Engineer: Our target is a DUF1934 domain-containing protein from unclassified Eubacteriales: MVERAVKIEVKGTSDGQTIELKTTGKYIKKNESEYLEYLDDDNVRNYMKIEKDSIYLTKYTNPPTNMIFKEKEKHEFKYQTPCGSMDMSILTKELKVNQQGYDYDICIRYDMIVSEEIMEKELTILVR

The starting binder is a nanobody, numbered sequentially along its chain: EVQLVESGGGLVQAGGSLRLSCVASGITDPMRWAAWYRQPPGNERDWVATITPLYTRYADSVKGRFTVSRDNAKNTLYLQMNSLEPEDTATYYCWDYERKIWGQGTLVTVSS

Modelled complex:
Amino acid sequence: MVERAVKIEVKGTSDGQTIELKTTGKYIKKNESEYLEYLDDDNVRNYMKIEKDSIYLTKYTNPPTNMIFKEKEKHEFKYQTPCGSMDMSILTKELKVNQQGYDYDICIRYDMIVSEEIMEKELTILVR
Amino acid sequence: EVQLVESGGGLVQAGGSLRLSCVASGITDPMRWAAWYRQPPGNERDWVATITPLYTRYADSVKGRFTVSRDNAKNTLYLQMNSLEPEDTATYYCWDYERKIWGQGTLVTVSS
């Protein structure tokens, strides 16, 4: 098992707005699997499994929020809100995972779907 | 004690813009689930916009004109209001879903 402190820059775009987070986190390599752990801007722990063709993101809300990004696939998840649990979906349109040594450039273009409403989103993650 | 204080309201001509702020004091965690509501004169309080960790949503009447955002470092929620119409005249309130508290409101008057 390999662990390394890393700098993480997350840039999210939704409804034409850009939100940017710069933080430090932990890179973890275990049994050929690679993971990223960081605290987001809402003080919520994020645990991300990084694969060539997929991203598995757990946000440690109570209960945890589990999101799956796989290109051209739609994946459902439950999201706990102050007003109860809500069923949501992610349709991943494009997923690019580029690795150069220990550096990652990840870009995800996706739709977040709640009932009949579609919210187009883009997420960029830089790990250094 | 947690308090929410709105500001930025005032008199503006139709077609104009205003930016409202809601500053939270006494909090240690961000306002992760927050909203703007408005109360037109003589009417009930209507939902305007919601911001969550994952998304934002808007009432149909303001979609494309209003933008909700936040700055967690400043414990501040924002509402950018563009292309204002007389129908937007109201007292605007911020709401914290997790803490279940309202701000005191800020009056916006849009003249024709």
């Amino acid at each position: 098992m390999v662990e390394r402190a890393v700098k993480i820059e997350v840039k999210g775009t939704s409804d034409g707005q850009t939100i940017e987070l710069k933080t430090t986190g932990k890179y973890i390599k275990k049994n050929e699997s690679e993971y990223l752990e960081y605290l987001d801007d809402d003080n919520v722990r994020n645990y991300m499994k990084i694969e060539k063709d997929s991203i598995y993101l757990t946000k440690y809300t109570n209960p945890p929020t589990n999101m799956i990004f796989k290109e051209k696939e739609k994946h459902e998840f439950k999201y706990q809100t102050p007003c109860g649990s809500m069923d949501m979906s992610i349709l991943t349109k494009e997923l690019k995972v580029n690795q150069q040594g220990y550096d990652y450039d990840i870009c995800i273009r996706y739709d977040m779907i709640v009932s009949e409403e579609i919210m187009e989103k883009e997420l960029t993650i830089l790990v250094r | 004690e947690v308090q929410l204080v709105e500001s930025g309201g005032g008199l503006v001509q139709a077609g104009g813009s205003l930016r409202l702020s809601c500053v939270a004091s006494g909090i240690t965690d961000p306002m992760r689930w927050a909203a703007w509501y408005r109360q037109p004169p003589g009417n009930e309080r209507d939902w305007v916009a919601t911001i969550t960790p994952l998304y934002t949503r808007y009432a149909d009447s303001v979609k494309g004109r209003f933008t909700v955002s936040r700055d967690n470092a400043k414990n501040t929620l924002y509402l950018q209001m563009n292309s204002l119409e007389p129908e937007d005249t109201a007292t605007y309130y911020c709401w914290d879903y997790e803490r279940k508290i309202w701000g005191q409101g800020t009056l916006v008057t849009v003249s024709s």

How does it sit?

Analyst: Every structure and binding effect here is computed rather than measured. In CDR2, the binder's L54 and Y55 lie against target strands bearing F77, Y79 and several methionines. Its W33 and Y97 meet the target loop around P82, while P30, R32, R70 and N72 gather at the acidic loop carrying D41 and D42.

Engineer: Binder L54 contacts target K59, M67, F77, Y79 and M112, and its backbone hydrogen-bonds to K121. Does L54->R improve complementarity?

Analyst: No, predicted binding is about unchanged. The binder adopts a different pose, with the arginine just grazing target D15, so this doesn't show that the original site accepts a charge.

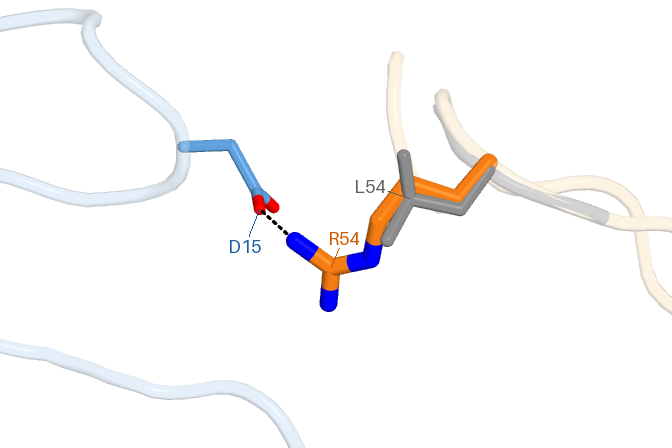
L54->R near target D15, with the old binder laid onto the new pose, the old side chain gray, the new one orange and target residues blue. Only one of the repeated predictions is pictured each time, with dashes for its possible hydrogen bonds; the text counts only contacts that most of the models share.

Engineer: Binder P53 rests on target D42, and R57 forms a salt bridge with target E117. Briefly, P53->E + R57->Y and binding?

Analyst: They impair it severely in the prediction, and no reliable pose emerges. Placing an acid beside D42 and removing the salt bridge could each contribute.

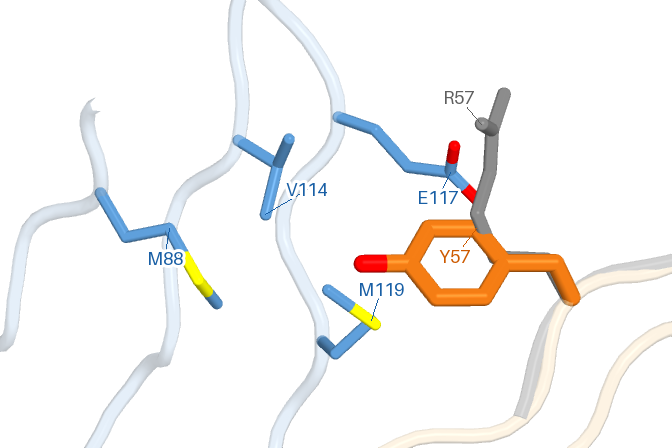
R57->Y laid onto the earlier pose, with target M88, V114, E117 and M119.

Engineer: Binder Y55 lies against target Y79, M86, M88, M112 and M119. Would you expect Y55->N to help engagement?

Analyst: No, it should hinder it greatly. The binder can't be placed with confidence. Asparagine is probably too small and polar for this methionine-rich patch.

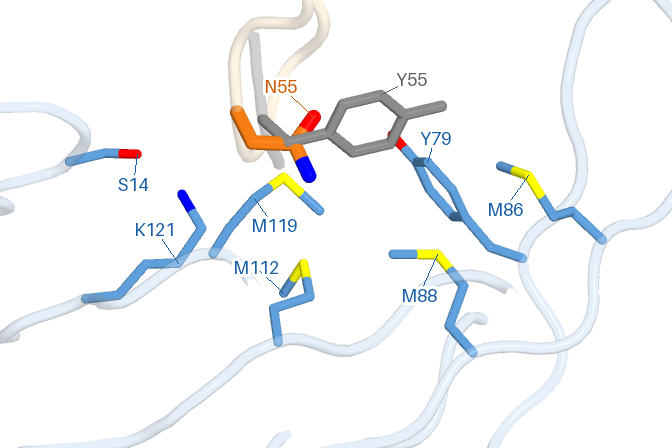
Y55->N laid onto the earlier pose, among target Y79, M86, M88, M112 and M119.

Engineer: Next to that tyrosine, binder T56 hydrogen-bonds to target D15. Does Y55->F + T56->S cost us anything?

Analyst: No, it gains predicted binding and becomes the current lead. F55 meets target M86, M88, M112, V114 and M119, while S56 gives up the hydrogen bond and only brushes M119. A ring without a hydroxyl may suit that nonpolar surface, but neither change is isolated.

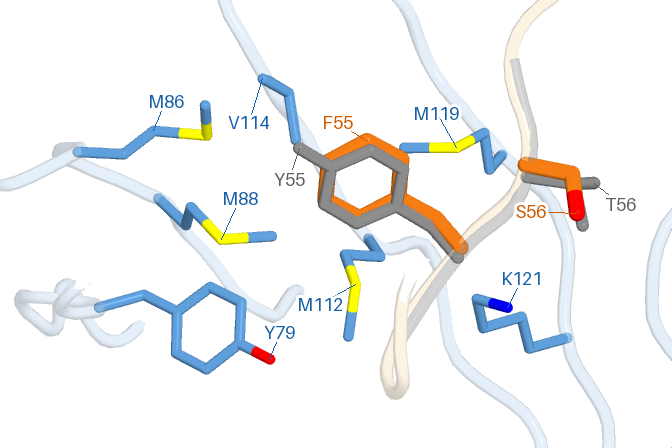
Y55->F + T56->S, with target M86, M88, M112, V114 and M119.

Engineer: In CDR1, binder W33 touches target Y79, T81 and P82. If built, would W33->Y beat the current lead?

Analyst: Most likely, yes; predicted binding improves, so it carries forward. Y33 keeps T81 and P82. Binder D29 gains a hydrogen bond to target N43, and binder R32 and T52 reach target V44 and Y79, though contacts from L54 to target M88 and T67 to target Q17 disappear. The smaller ring may let neighboring residues settle closer.

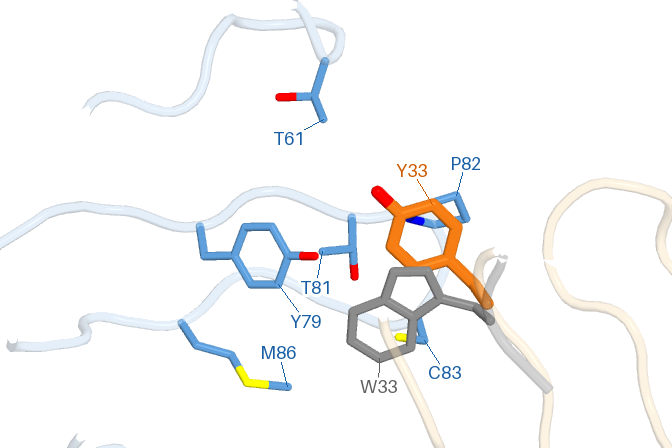
W33->Y, with target Y79, T81, P82 and C83.

Engineer: Binder Y33 now sits on target T81 and P82, while P53 only skims target D42 and Y79. Quick question: does Y33->W + P53->L make it bind better?

Analyst: No, it's predicted to bind worse. W33 and the L53 backbone both hydrogen-bond to target Y79, and packing expands, so the contacts don't explain the loss. It does agree with the earlier preference for tyrosine at 33.

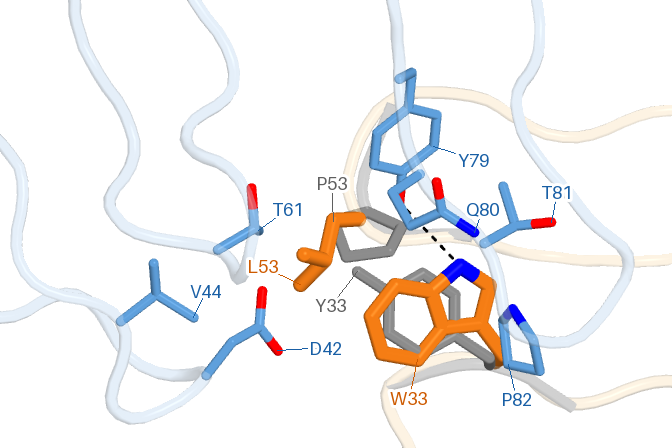
Y33->W + P53->L, with target D42, V44, Y79, T81 and P82.

Engineer: Binder T28, in CDR1, hardly reaches target N43. Does T28->I improve the fit?

Analyst: No, modelled binding is essentially unchanged. Isoleucine also just grazes N43, probably lying too far out to bury its nonpolar surface.

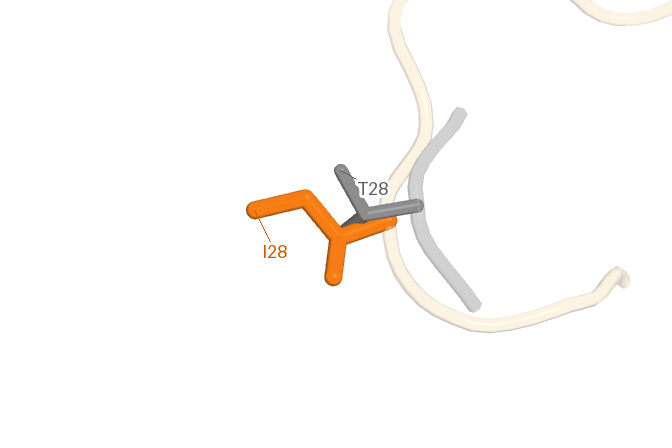
T28->I, with no target residue close enough to draw.

Engineer: Binder Y33 contacts target T81 and P82, and S56 brushes target M119. What does Y33->S + S56->R do to binding?

Analyst: It's predicted to impair it badly, leaving no dependable pose. Losing the ring is a plausible cause, as is putting a bulky charge near methionine.

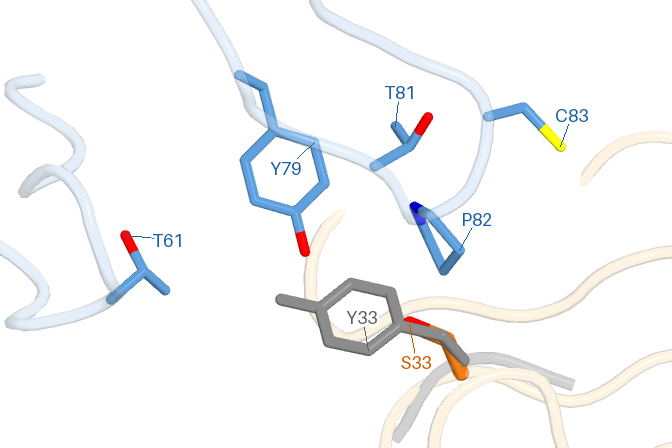
Y33->S, with target Y79, T81, P82 and C83.

Engineer: Binder T52 leans on target Y79, and L54 occupies the patch around target M67 and F77. Should T52->H + L54->I help engagement?

Analyst: No, it should hinder it substantially. H52 touches target Y79 and T81, and I54 trades target M67 for M88. Binder F55 loses target V114, and binder E98 loses target P82. The larger histidine or isoleucine's branching near the backbone may disturb how CDR2 fits.

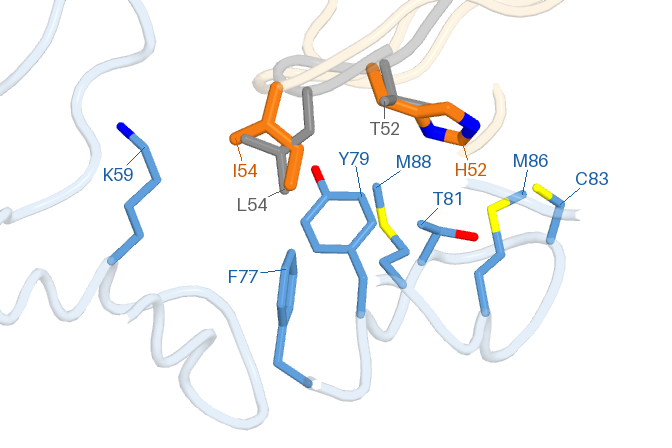
T52->H + L54->I, with target K59, F77, Y79, T81 and M88.

Engineer: Binder F55 contacts target Y79, M86, M88, V114 and M119, while R57 now only skims target M86, S115 and E117. Does F55->V + R57->Y cost us binding?

Analyst: No real cost; predicted binding holds, and the current lead stays. V55 keeps just M86 and M119, Y57 settles on M86, and binder Y33 gains target C83. The added packing may offset the smaller side chain at 55.

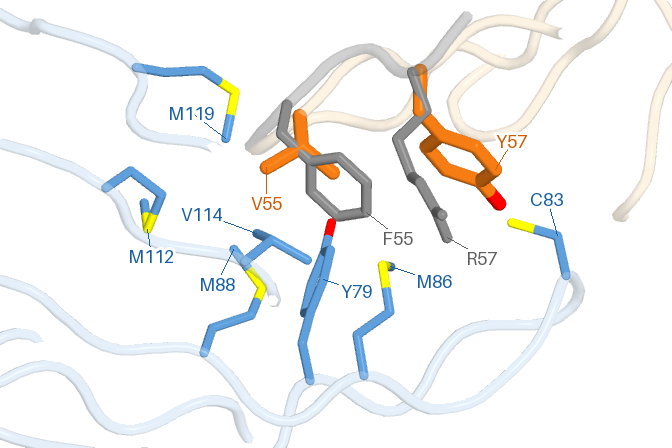
F55->V + R57->Y, with target C83, M86, M88 and M119.

Engineer: Binder P30 rests on target D42, and L54 still meets target M67 and F77. Would a P30->N + L54->F variant beat the current lead?

Analyst: Probably not; it's predicted to fall far short. N30 hydrogen-bonds to target D42 and the D41 backbone, but binder D29 and R32 lose their hydrogen bonds to target N43 and D42. F54 exchanges target F77 for M88. Either the rearranged polar network or the bulkier ring could be responsible.

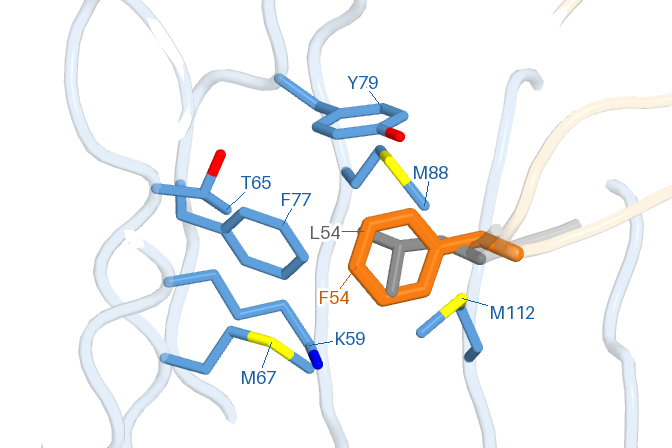
L54->F, with target K59, M67, F77, Y79, M88 and M112.

Engineer: Binder T52 lies against target Y79. Does T52->V alone make it bind better?

Analyst: No, computed binding stays about the same. Valine keeps that contact, the binder's L54 backbone gains a hydrogen bond to Y79, and its E98 leaves target P82. Since valine resembles threonine in shape, the hydroxyl seems dispensable. The current lead keeps T52.

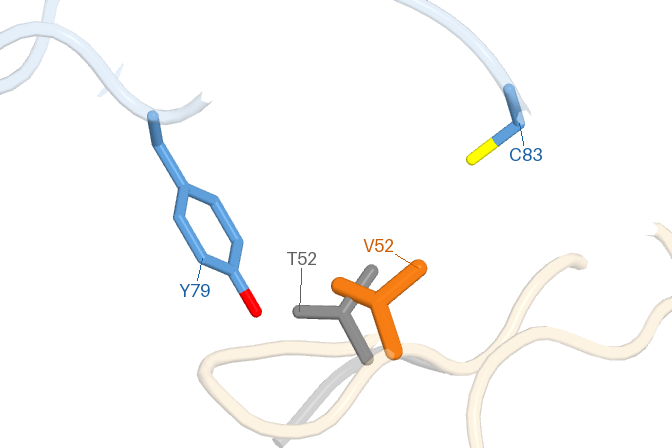
T52->V, with target Y79 and C83.

Engineer: The binder's Y33 ring covers target T81 and P82. Does Y33->G improve complementarity?

Analyst: No, predicted binding worsens sharply. Glycine scarcely reaches P82, and binder T52 shifts from target Y79 to T81. This isolated change suggests the ring supplies important packing, though glycine may also loosen CDR1.

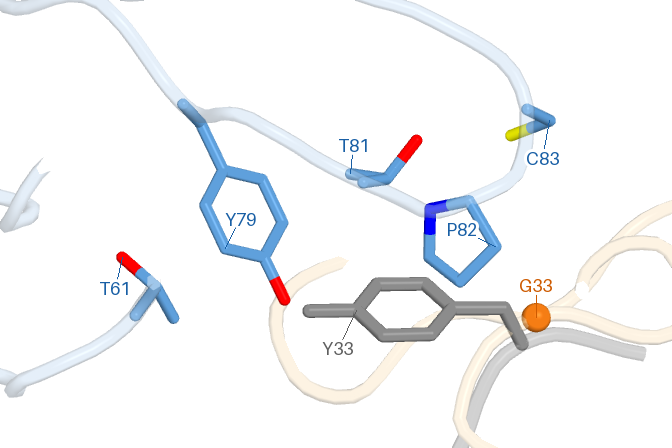
Y33->G, with target Y79, T81, P82 and C83.

Engineer: Binder L54 and F55 together cover target F77, Y79 and the nearby methionines. Briefly, L54->N + F55->M and binding?

Analyst: A large predicted loss, with no trustworthy pose. Asparagine brings a polar amide to a greasy surface, and methionine replaces a rigid ring with a flexible chain. Either could hurt.

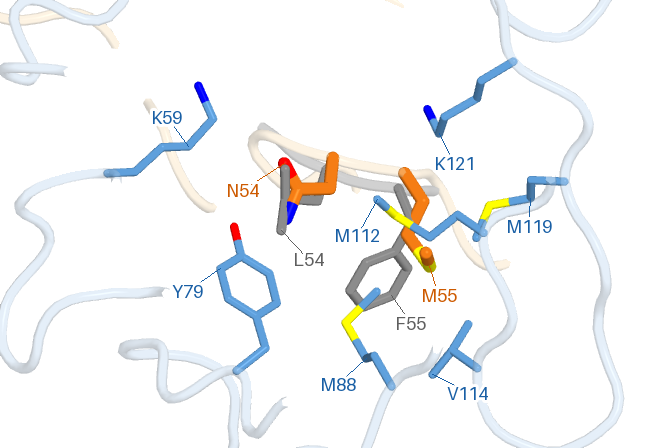
L54->N + F55->M laid onto the earlier pose, with target Y79, M88, M112 and M119.

Engineer: Binder S56 and R57 make only glancing contacts, the first with target M119 and the second with M86, S115 and E117. Would you expect S56->T + R57->M to help?

Analyst: No, modelled engagement seems unaffected. T56 still brushes M119, M57 rests on M86, and binder T52 loses target Y79. Both positions appear to have some latitude.

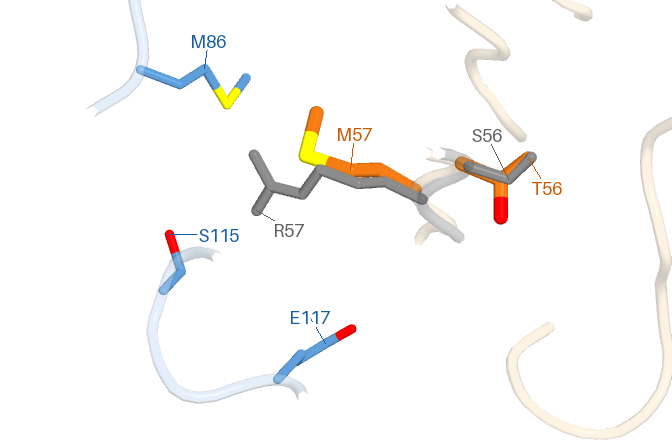
S56->T + R57->M, with target M86, S115 and E117.

Engineer: Binder A34, in CDR1, has no steady target contact, while F55 meets target Y79, M86, M88, V114 and M119. Does A34->V + F55->Y cost us anything?

Analyst: No, predicted binding rises, making this the current lead. Y55 keeps those contacts except V114, and V34 still makes no consistent contact. Binder P30 gains target N43 and Y33 gains target C83, while binder E98 loses target P82. Valine may brace CDR1 from within, but its effect can't be separated from the tyrosine's.

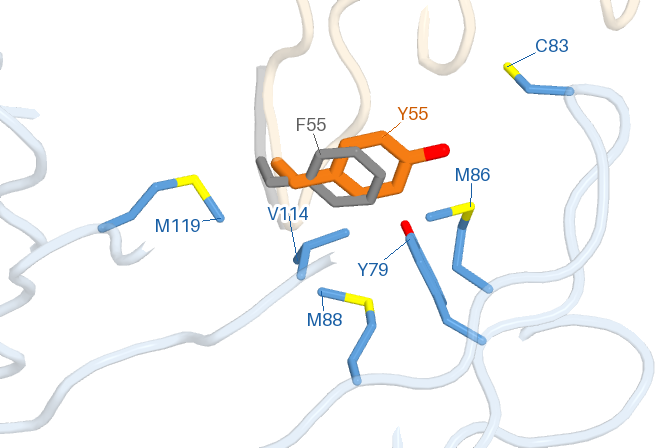
F55->Y, with target Y79, M86, M88, V114 and M119.

Engineer: Binder D29 hydrogen-bonds to target N43, and Y97, in CDR3, lies on target P82 and C83. If built, would D29->L + Y97->L beat the current lead?

Analyst: Probably not; it's expected to fall short. L97 keeps both contacts, but L29 loses the hydrogen bond and merely grazes N43. Although binder Y33 gains a hydrogen bond to target Y79, CDR1 loses packing against target N43, V44 and C83. That may implicate position 29, without clearing 97.

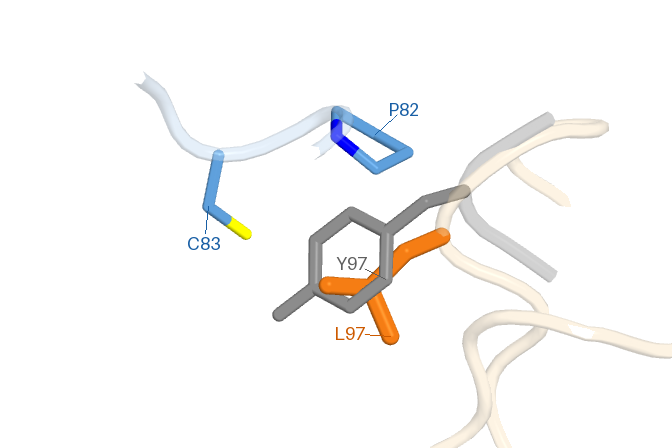
Y97->L, with target P82 and C83.

Engineer: Which design comes out best overall?

Analyst: The one carrying W33->Y + A34->V + T56->S, with position 55 back at tyrosine. It's predicted to bind far better than the start, and its interface is modelled with confidence: EVQLVESGGGLVQAGGSLRLSCVASGITDPMRYVAWYRQPPGNERDWVATITPLYSRYADSVKGRFTVSRDNAKNTLYLQMNSLEPEDTATYYCWDYERKIWGQGTLVTVSS

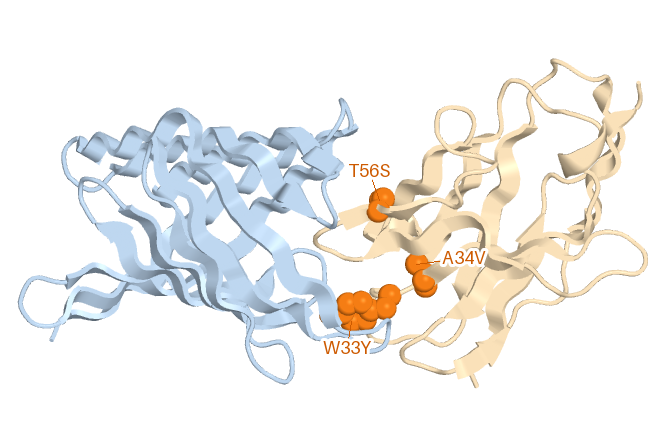
The final complex, with the target pale blue, the binder pale orange and side chains that differ from the start as orange spheres.

Engineer: So what does this target want from a binder?

Analyst: The predictions favor hydrophobic packing from binder positions 54 and 55 onto the target's aromatic and methionine-rich strands. Nothing tried at 54 beats leucine, and arginine matches it only in another pose. Tyrosine or phenylalanine suits 55, with valine tolerated alongside Y57. At binder 33, tyrosine is favored over tryptophan against the target's P82 loop, which binder Y97 also covers. The best design has valine at 34 and a compact threonine at 52 against target Y79.

On the polar side, it keeps binder D29 bonded to target N43, R32, R70 and N72 engaged with the target's acidic D41 and D42 loop, and K63 paired with target E117. Binder positions 28, 56 and 57 allow some variation.

The predictions argue against stripping the ring from 33 or putting a small polar residue at 55. With less certainty, because the changes come in pairs, they also disfavor histidine at 52, isoleucine, phenylalanine or asparagine at 54, and replacing the binder's D29, P30 or P53.